The starting design is a 68-residue helical minibinder that lays its third helix across UPF0146 protein MMP0557, from Methanococcales. Every structure and outcome here is computed rather than measured.

Target sequence: MDTVFKYIDENYQNLKNNGLKIAELGIGFYFNNAKKLKDSGFDVIVIDINKNAVLDAKDNGLNAFYDDLFEPNFEIYKNVGLIYSFRPPRDLQPFILKIAKKLNCDLIIKALSGEEPIEELKLVNYQGKPIYVWKRD

Starting binder: SWKDLFDKFLEVIKKAGLTKKQREIAIIGAYEMMYYLYKYGMNPDLPEEVEVAVESFKNFVRFVKKHN

Structure prediction before any mutation:
């Protein structure tokens, strides 16, 4: 359940030292990962195209932004050093990767169980659970 | 199963103390979330997948109650 949080917490503490943010793309109504990251001291933003999800994320104390991942507004990504997405539709994954490449930051995707993500992402077996990672240059 | 997941969504609605209008909005949202999850390949027989879906739906219902 918290594999994404644990992986980031273990591997990305340097973002705190560098003043860099983490962005969750497509947060929907599942706030647990973003809240755990925020409570752990990361500077987190969250993004969704569903305005009600954005409003509810704000009600839950998250720094939330409305945006369309097919036509991203890169101003909201200022100082973002890591992006992740939790269970995104496979069709959205190439666009998420394009954002990571534009930002030149790492990307983490936790896919739906049994789903193979796009080929550019590399499988990481974290504590017996698969996550998919693209490392920046 | 999908039926078991939908029954869980209905139980969330039943317990939320909603007005008639709010309940109607929440039921429409349950169908929309079910269609979305089905379309994108969620496996309703995996407990971890079901827990995420139910938690998301609980937050949605709470939002409906707060804003309607």
């Amino acid at each position: 359940m918290d594999t994404v949080f644990k992986y980031i917490d273990e591997n990305y503490q340097n973002l705190k030292n560098n003043g860099l943010k983490i962005a969750e793309l497509g947060i929907g109504f599942y706030f647990n990962n973003a809240k755990k990251l925020k409570d752990s001291g990361f500077d987190v933003i969250v993004i969704d195209i569903n305005k009600n999800a954005v409003l509810d994320a704000k009600d839950n104390g998250l720094n939330a932004f409305y945006d369309d991942l097919f036509e991203p507004n890169f101003e909201i990504y200022k100082n973002v050093g890591l992006i992740y997405s939790f269970r995104p539709p496979r069709d959205l994954q190439p666009f998420i990767l394009k954002i990571a490449k534009k930002l030149n930051c790492d990307l983490i995707i936790k896919a739906l169980s049994g789903e193979e993500p796009i080929e550019e992402l590399k499988l990481v077996n974290y504590q017996g659970k698969p996550i998919y990672v693209w490392k920046r240059d | 199963s999908w039926k078991d997941l939908f029954d869980k969504f209905l139980e969330v609605i039943k317990k939320a103390g909603l007005t008639k209008k709010q309940r109607e909005i929440a039921i429409i949202g349950a169908y929309e979330m079910m269609y979305y999850l089905y379309k994108y390949g969620m496996n309703p027989d995996l407990p971890e997948e079901v827990e995420v879906a139910v938690e998301s739906f609980k937050n949605f219902v709470r939002f409906v109650k707060k804003h309607n």

Near the start of that helix, binder Glu49 pairs with target Arg87. The middle rests against the target's aromatic Phe29, Tyr30 and Phe31, and the far end meets a target helix bearing Leu55 and Asp59. Each candidate makes substitutions in the current lead, initially this design.

The first candidate is E48Y+E49Y+E55I. Binder Glu48 hydrogen-bonds to the backbone of target Met1, Glu49 engages target Arg87 and Ser113, and Glu55 lies against target Tyr30. The trio underperforms badly in silico. No reliable pose emerges, perhaps because several polar links vanish together.

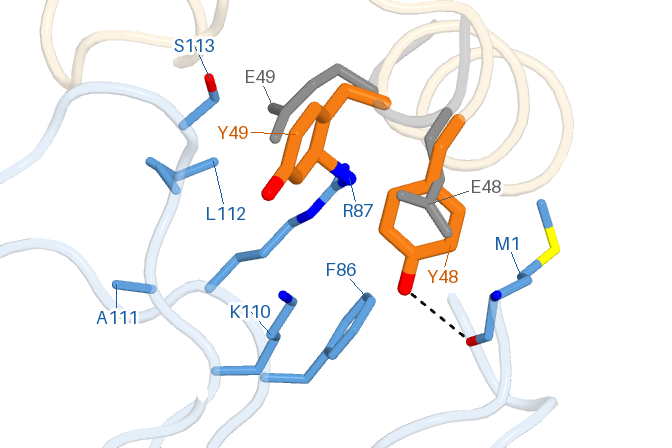
E48Y and E49Y near target Met1, Arg87 and Ser113, with old side chains gray, new ones orange and target residues blue. In every panel, a dashed line is a polar contact in that particular model; the text counts only contacts that most of the models share.

L46I+E48I+N59A changes a loop leucine that grazes target Ser113, the glutamate on target Met1, and an asparagine hydrogen-bonded to the backbone of target Phe29. It is expected to hurt greatly. The binder's placement becomes uncertain, possibly because isoleucine and alanine side chains cannot replace those hydrogen bonds.

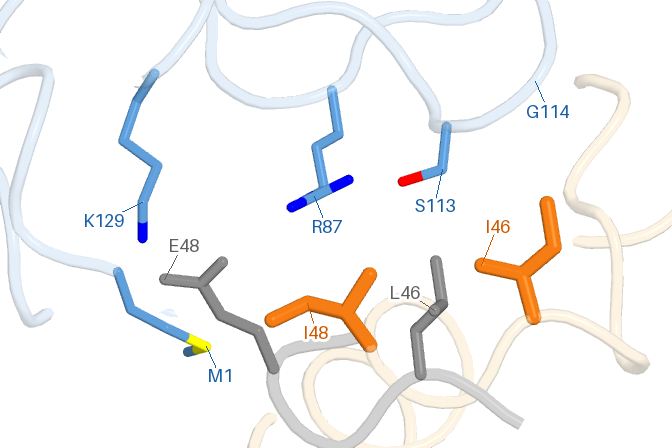
L46I and E48I beside target Met1, Arg87 and Ser113.

In E51Q+V52L+F60Y, the original glutamate touches target Met1, the valine nestles among target Met1, Tyr30, Phe86 and Arg87, and the phenylalanine meets target Phe29. This candidate falls far short of the current lead in silico, with no dependable pose. Crowding around binder position 52 is plausible, though not isolated here.

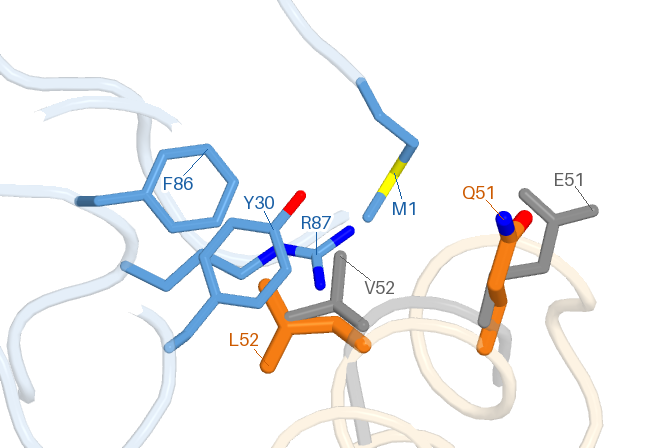
E51Q and V52L among target Met1, Tyr30, Phe86 and Arg87.

E55D shortens the binder glutamate lying against target Tyr30 while keeping its charge. It underperforms in silico. Aspartate still touches that ring, so the contacts leave the decline unexplained.

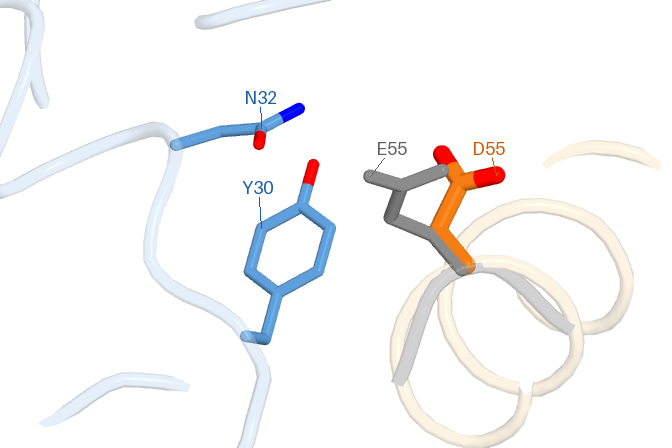
E55D next to target Tyr30 and Asn32.

S56K puts a long, charged lysine where a small mid-helix serine sits against target Phe29. The substitution is expected to hurt severely. Lysine lies against target Tyr30 instead, and binder Glu48 loses its hydrogen bond to target Met1, suggesting that the bulk nudges the helix out of place.

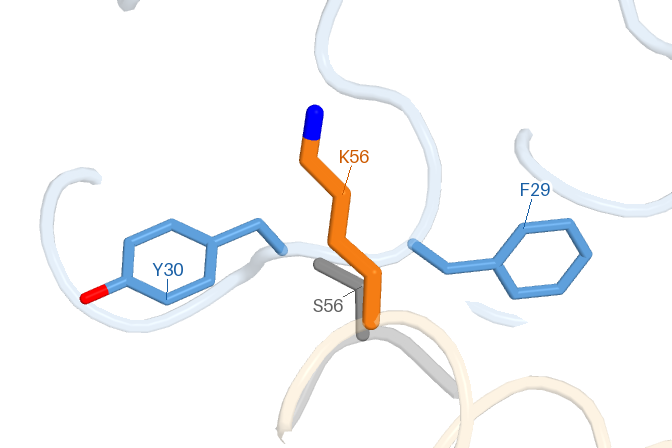
S56K beside target Phe29 and Tyr30.

Farther along, binder Phe63 spans target Phe29, Asn52, Leu55 and Asp56. Replacing it through F63N underperforms in silico. Asparagine reaches only Asp56, and although binder Lys66 gains packing against target Asp59, binder Glu49 loses some against target Ser113. A small amide probably cannot cover the surface the ring did.

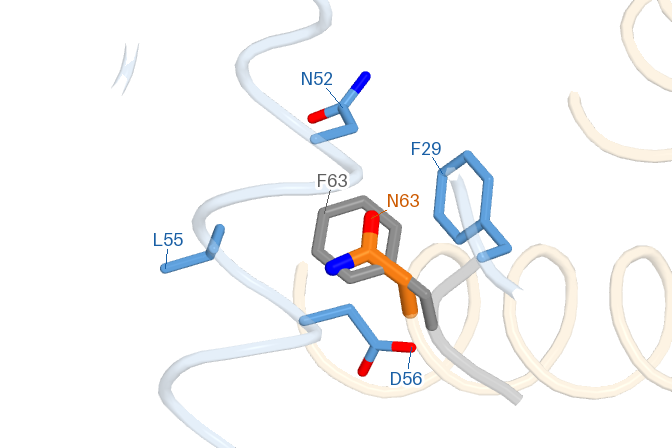
F63N among target Phe29, Asn52, Leu55 and Asp56.

E49P removes the glutamate that forms a salt bridge with target Arg87 and hydrogen-bonds to both the backbone and side chain of target Ser113. In silico, it underperforms by a wide margin. Proline only brushes those partners. Binder Tyr36 gains contact with target Pro89, and the backbone of binder Asn43 bonds to Ser113, but these apparently cannot replace the carboxylate.

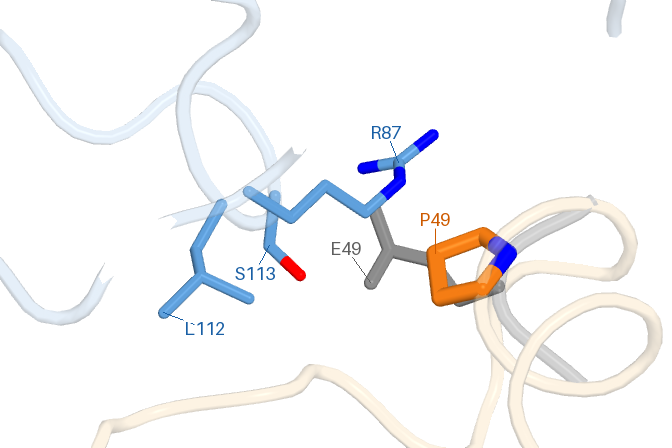
E49P facing target Arg87, Leu112 and Ser113.

E48L+E55S+F63M alters the binder's contacts with target Met1, Tyr30 and the patch around Leu55, respectively. The combination is expected to hurt a great deal. It yields no trustworthy pose, perhaps because the helix loses support along its length.

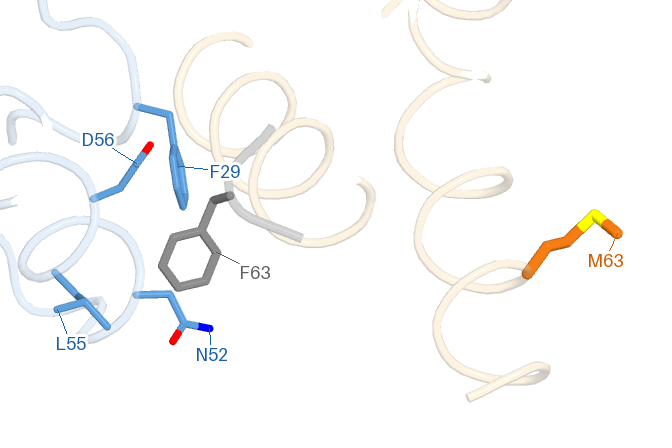
F63M, laid onto the earlier design's pose, near target Phe29, Asn52, Leu55 and Asp56.

V52I+F63W+K66H enlarges the valine beside target Phe86 and the ring on target Leu55, and replaces the lysine paired with target Asp59. It underperforms heavily in silico and cannot be placed with confidence. Added bulk or a lost salt bridge could be responsible.

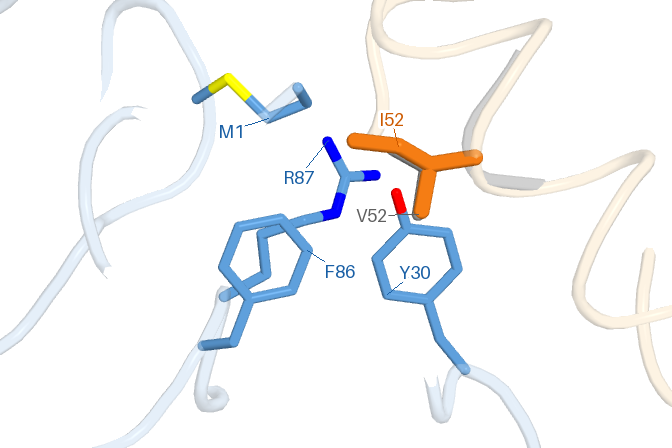
V52I surrounded by target Met1, Tyr30, Phe86 and Arg87.

V52M changes only the valine tucked among target Met1, Tyr30, Phe86 and Arg87. This is expected to hurt sharply. No convincing pose remains, as with the candidates carrying leucine or isoleucine here, which suggests little room for anything larger than valine.

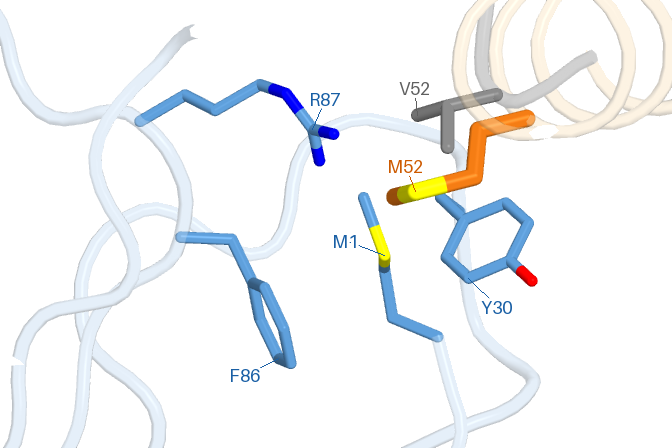
V52M amid target Met1, Tyr30, Phe86 and Arg87.

K14E+M33F+L46F changes binder Lys14 in the first helix and Met33 in the second, neither in steady contact with the target, plus the loop leucine skimming target Ser113. It strongly outperforms in silico and becomes the current lead.

Binder Phe46 now rests against Ser113, Phe33 just reaches target Phe29, and Glu14 makes no lasting contact. Binder Met42 and Glu49 both gain packing against target Leu112, while Glu48 gives up its hydrogen bond to target Met1. The new rings may fill out the flank of the interface, but no single substitution can take the credit.

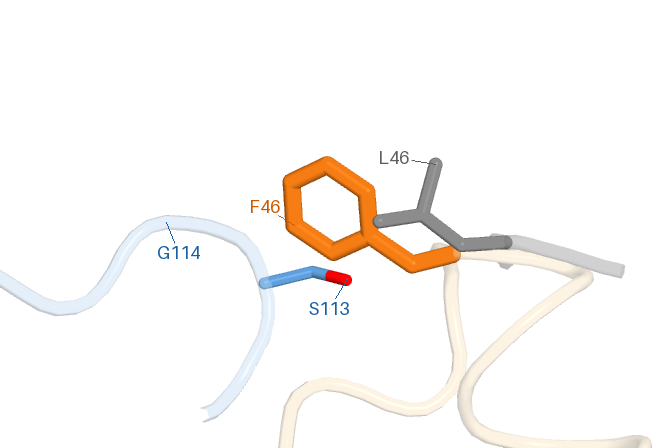
L46F alongside target Ser113 and Gly114.

On this background, Y36F+F46Y+S56T modifies a second-helix tyrosine grazing target Pro89, the ring on target Ser113 and the serine on target Phe29. The candidate underperforms in silico. All three positions keep their partners, so the contacts offer no clear cause.

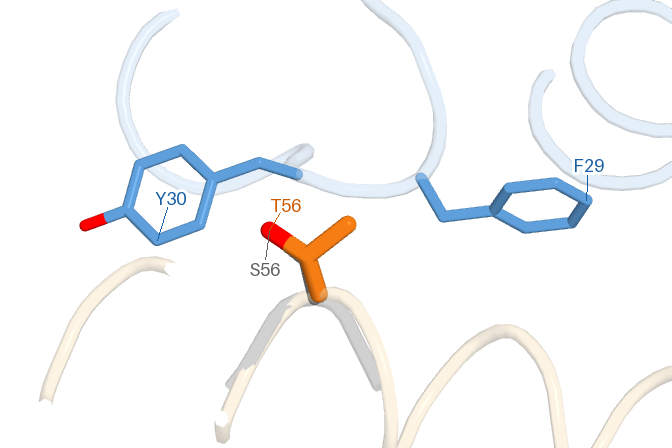
S56T close to target Phe29 and Tyr30.

F46Y+E48Q+E55R adds a hydroxyl to the ring on target Ser113, neutralizes binder Glu48, which now pairs with target Arg87 while touching Met1, and reverses the charge beside target Tyr30. It is expected to hurt substantially, and no reliable pose is found. Losing negative charge near Arg87 may contribute.

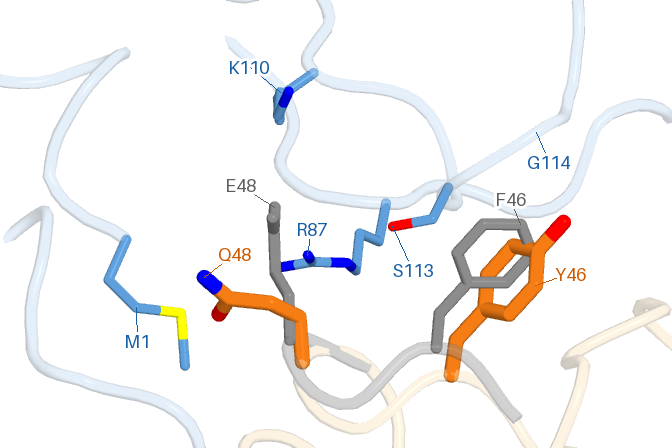
F46Y and E48Q near target Met1, Arg87 and Ser113.

E49D shortens the acid that bonds to target Arg87 and Ser113 and leans on target Leu112. It performs about the same in silico, and the current lead keeps glutamate. Aspartate retains the salt bridge and hydrogen bonds but sheds packing against Arg87 and Leu112, while binder Glu51 leaves target Met1. The carboxylate seems to matter more than its reach.

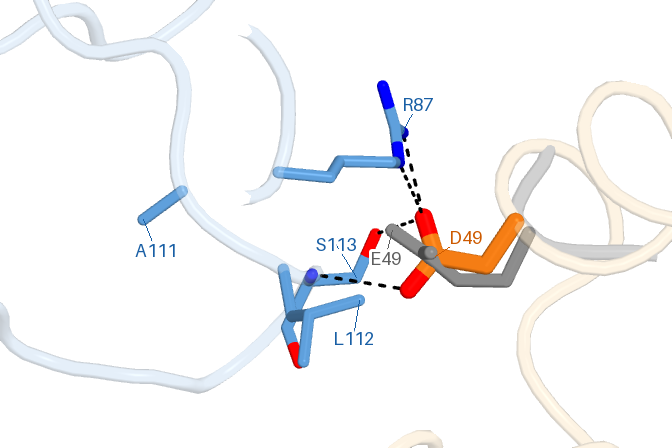
E49D opposite target Arg87, Leu112 and Ser113.

F46T trades the loop ring on target Ser113 for a small polar side chain. This is expected to hurt. Threonine hardly reaches Ser113, binder Met42 loses target Leu112, and binder Val52 loses target Arg87. The ring may therefore support its neighbors as well as make its own contact.

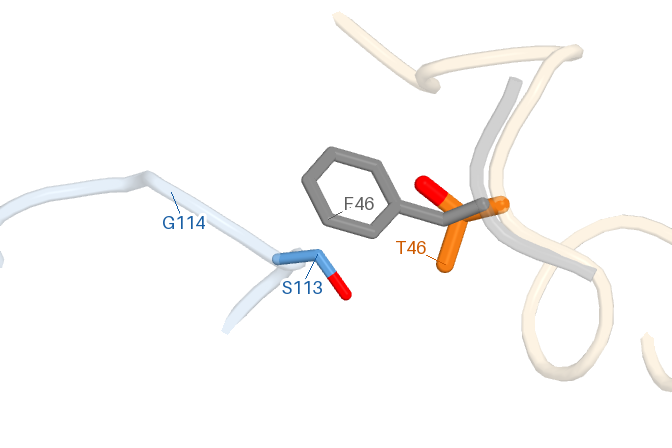
F46T by target Ser113 and Gly114.

M42W puts a broad indole in place of the loop methionine touching target Leu112. It outperforms the current lead in silico and is kept. Tryptophan contacts both Leu112 and target Arg87, although binder Glu49 loses packing against target Ser113 and binder Val52 against Arg87. A flat aromatic face suits both leucine and arginine, which likely outweighs those losses.

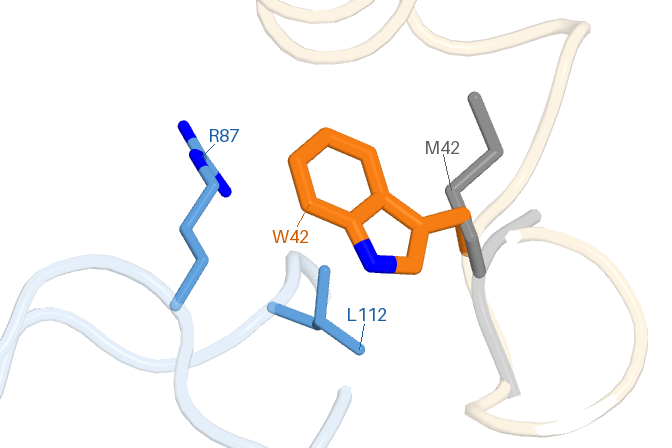
M42W with target Arg87 and Leu112.

The best design overall carries K14E+M33F+M42W+L46F. It far outperforms the start in silico, and its interface is predicted with confidence.

Final binder: SWKDLFDKFLEVIEKAGLTKKQREIAIIGAYEFMYYLYKYGWNPDFPEEVEVAVESFKNFVRFVKKHN

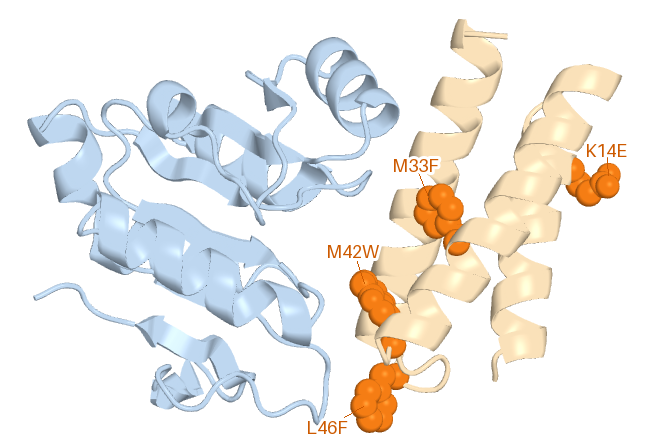
The whole final complex, with the target pale blue, the binder pale orange and side chains that differ from the start as orange spheres.

Against this target, the predictions favor a helix with acids at one end. Binder position 49 wants glutamate or aspartate for target Arg87 and Ser113, while binder Glu48 pairs with target Arg87 and Lys129. The middle favors compact residues, with binder Val52 against target Tyr30 and Phe86, and binder Ser56 against target Phe29. That same phenylalanine receives a backbone hydrogen bond from binder Asn59 and is ringed by binder Phe33, Phe60 and Phe63. At the far end, binder Lys66 and His67 engage target Asp59.

In the binder's adjoining loop, the predictions favor aromatics, with Trp42 on target Arg87 and Leu112, and Phe46 on target Ser113. They argue against enlarging binder positions 52 or 56, shortening Glu55, removing the acid at 49, or exchanging the rings at 46 and 63 for small polar side chains.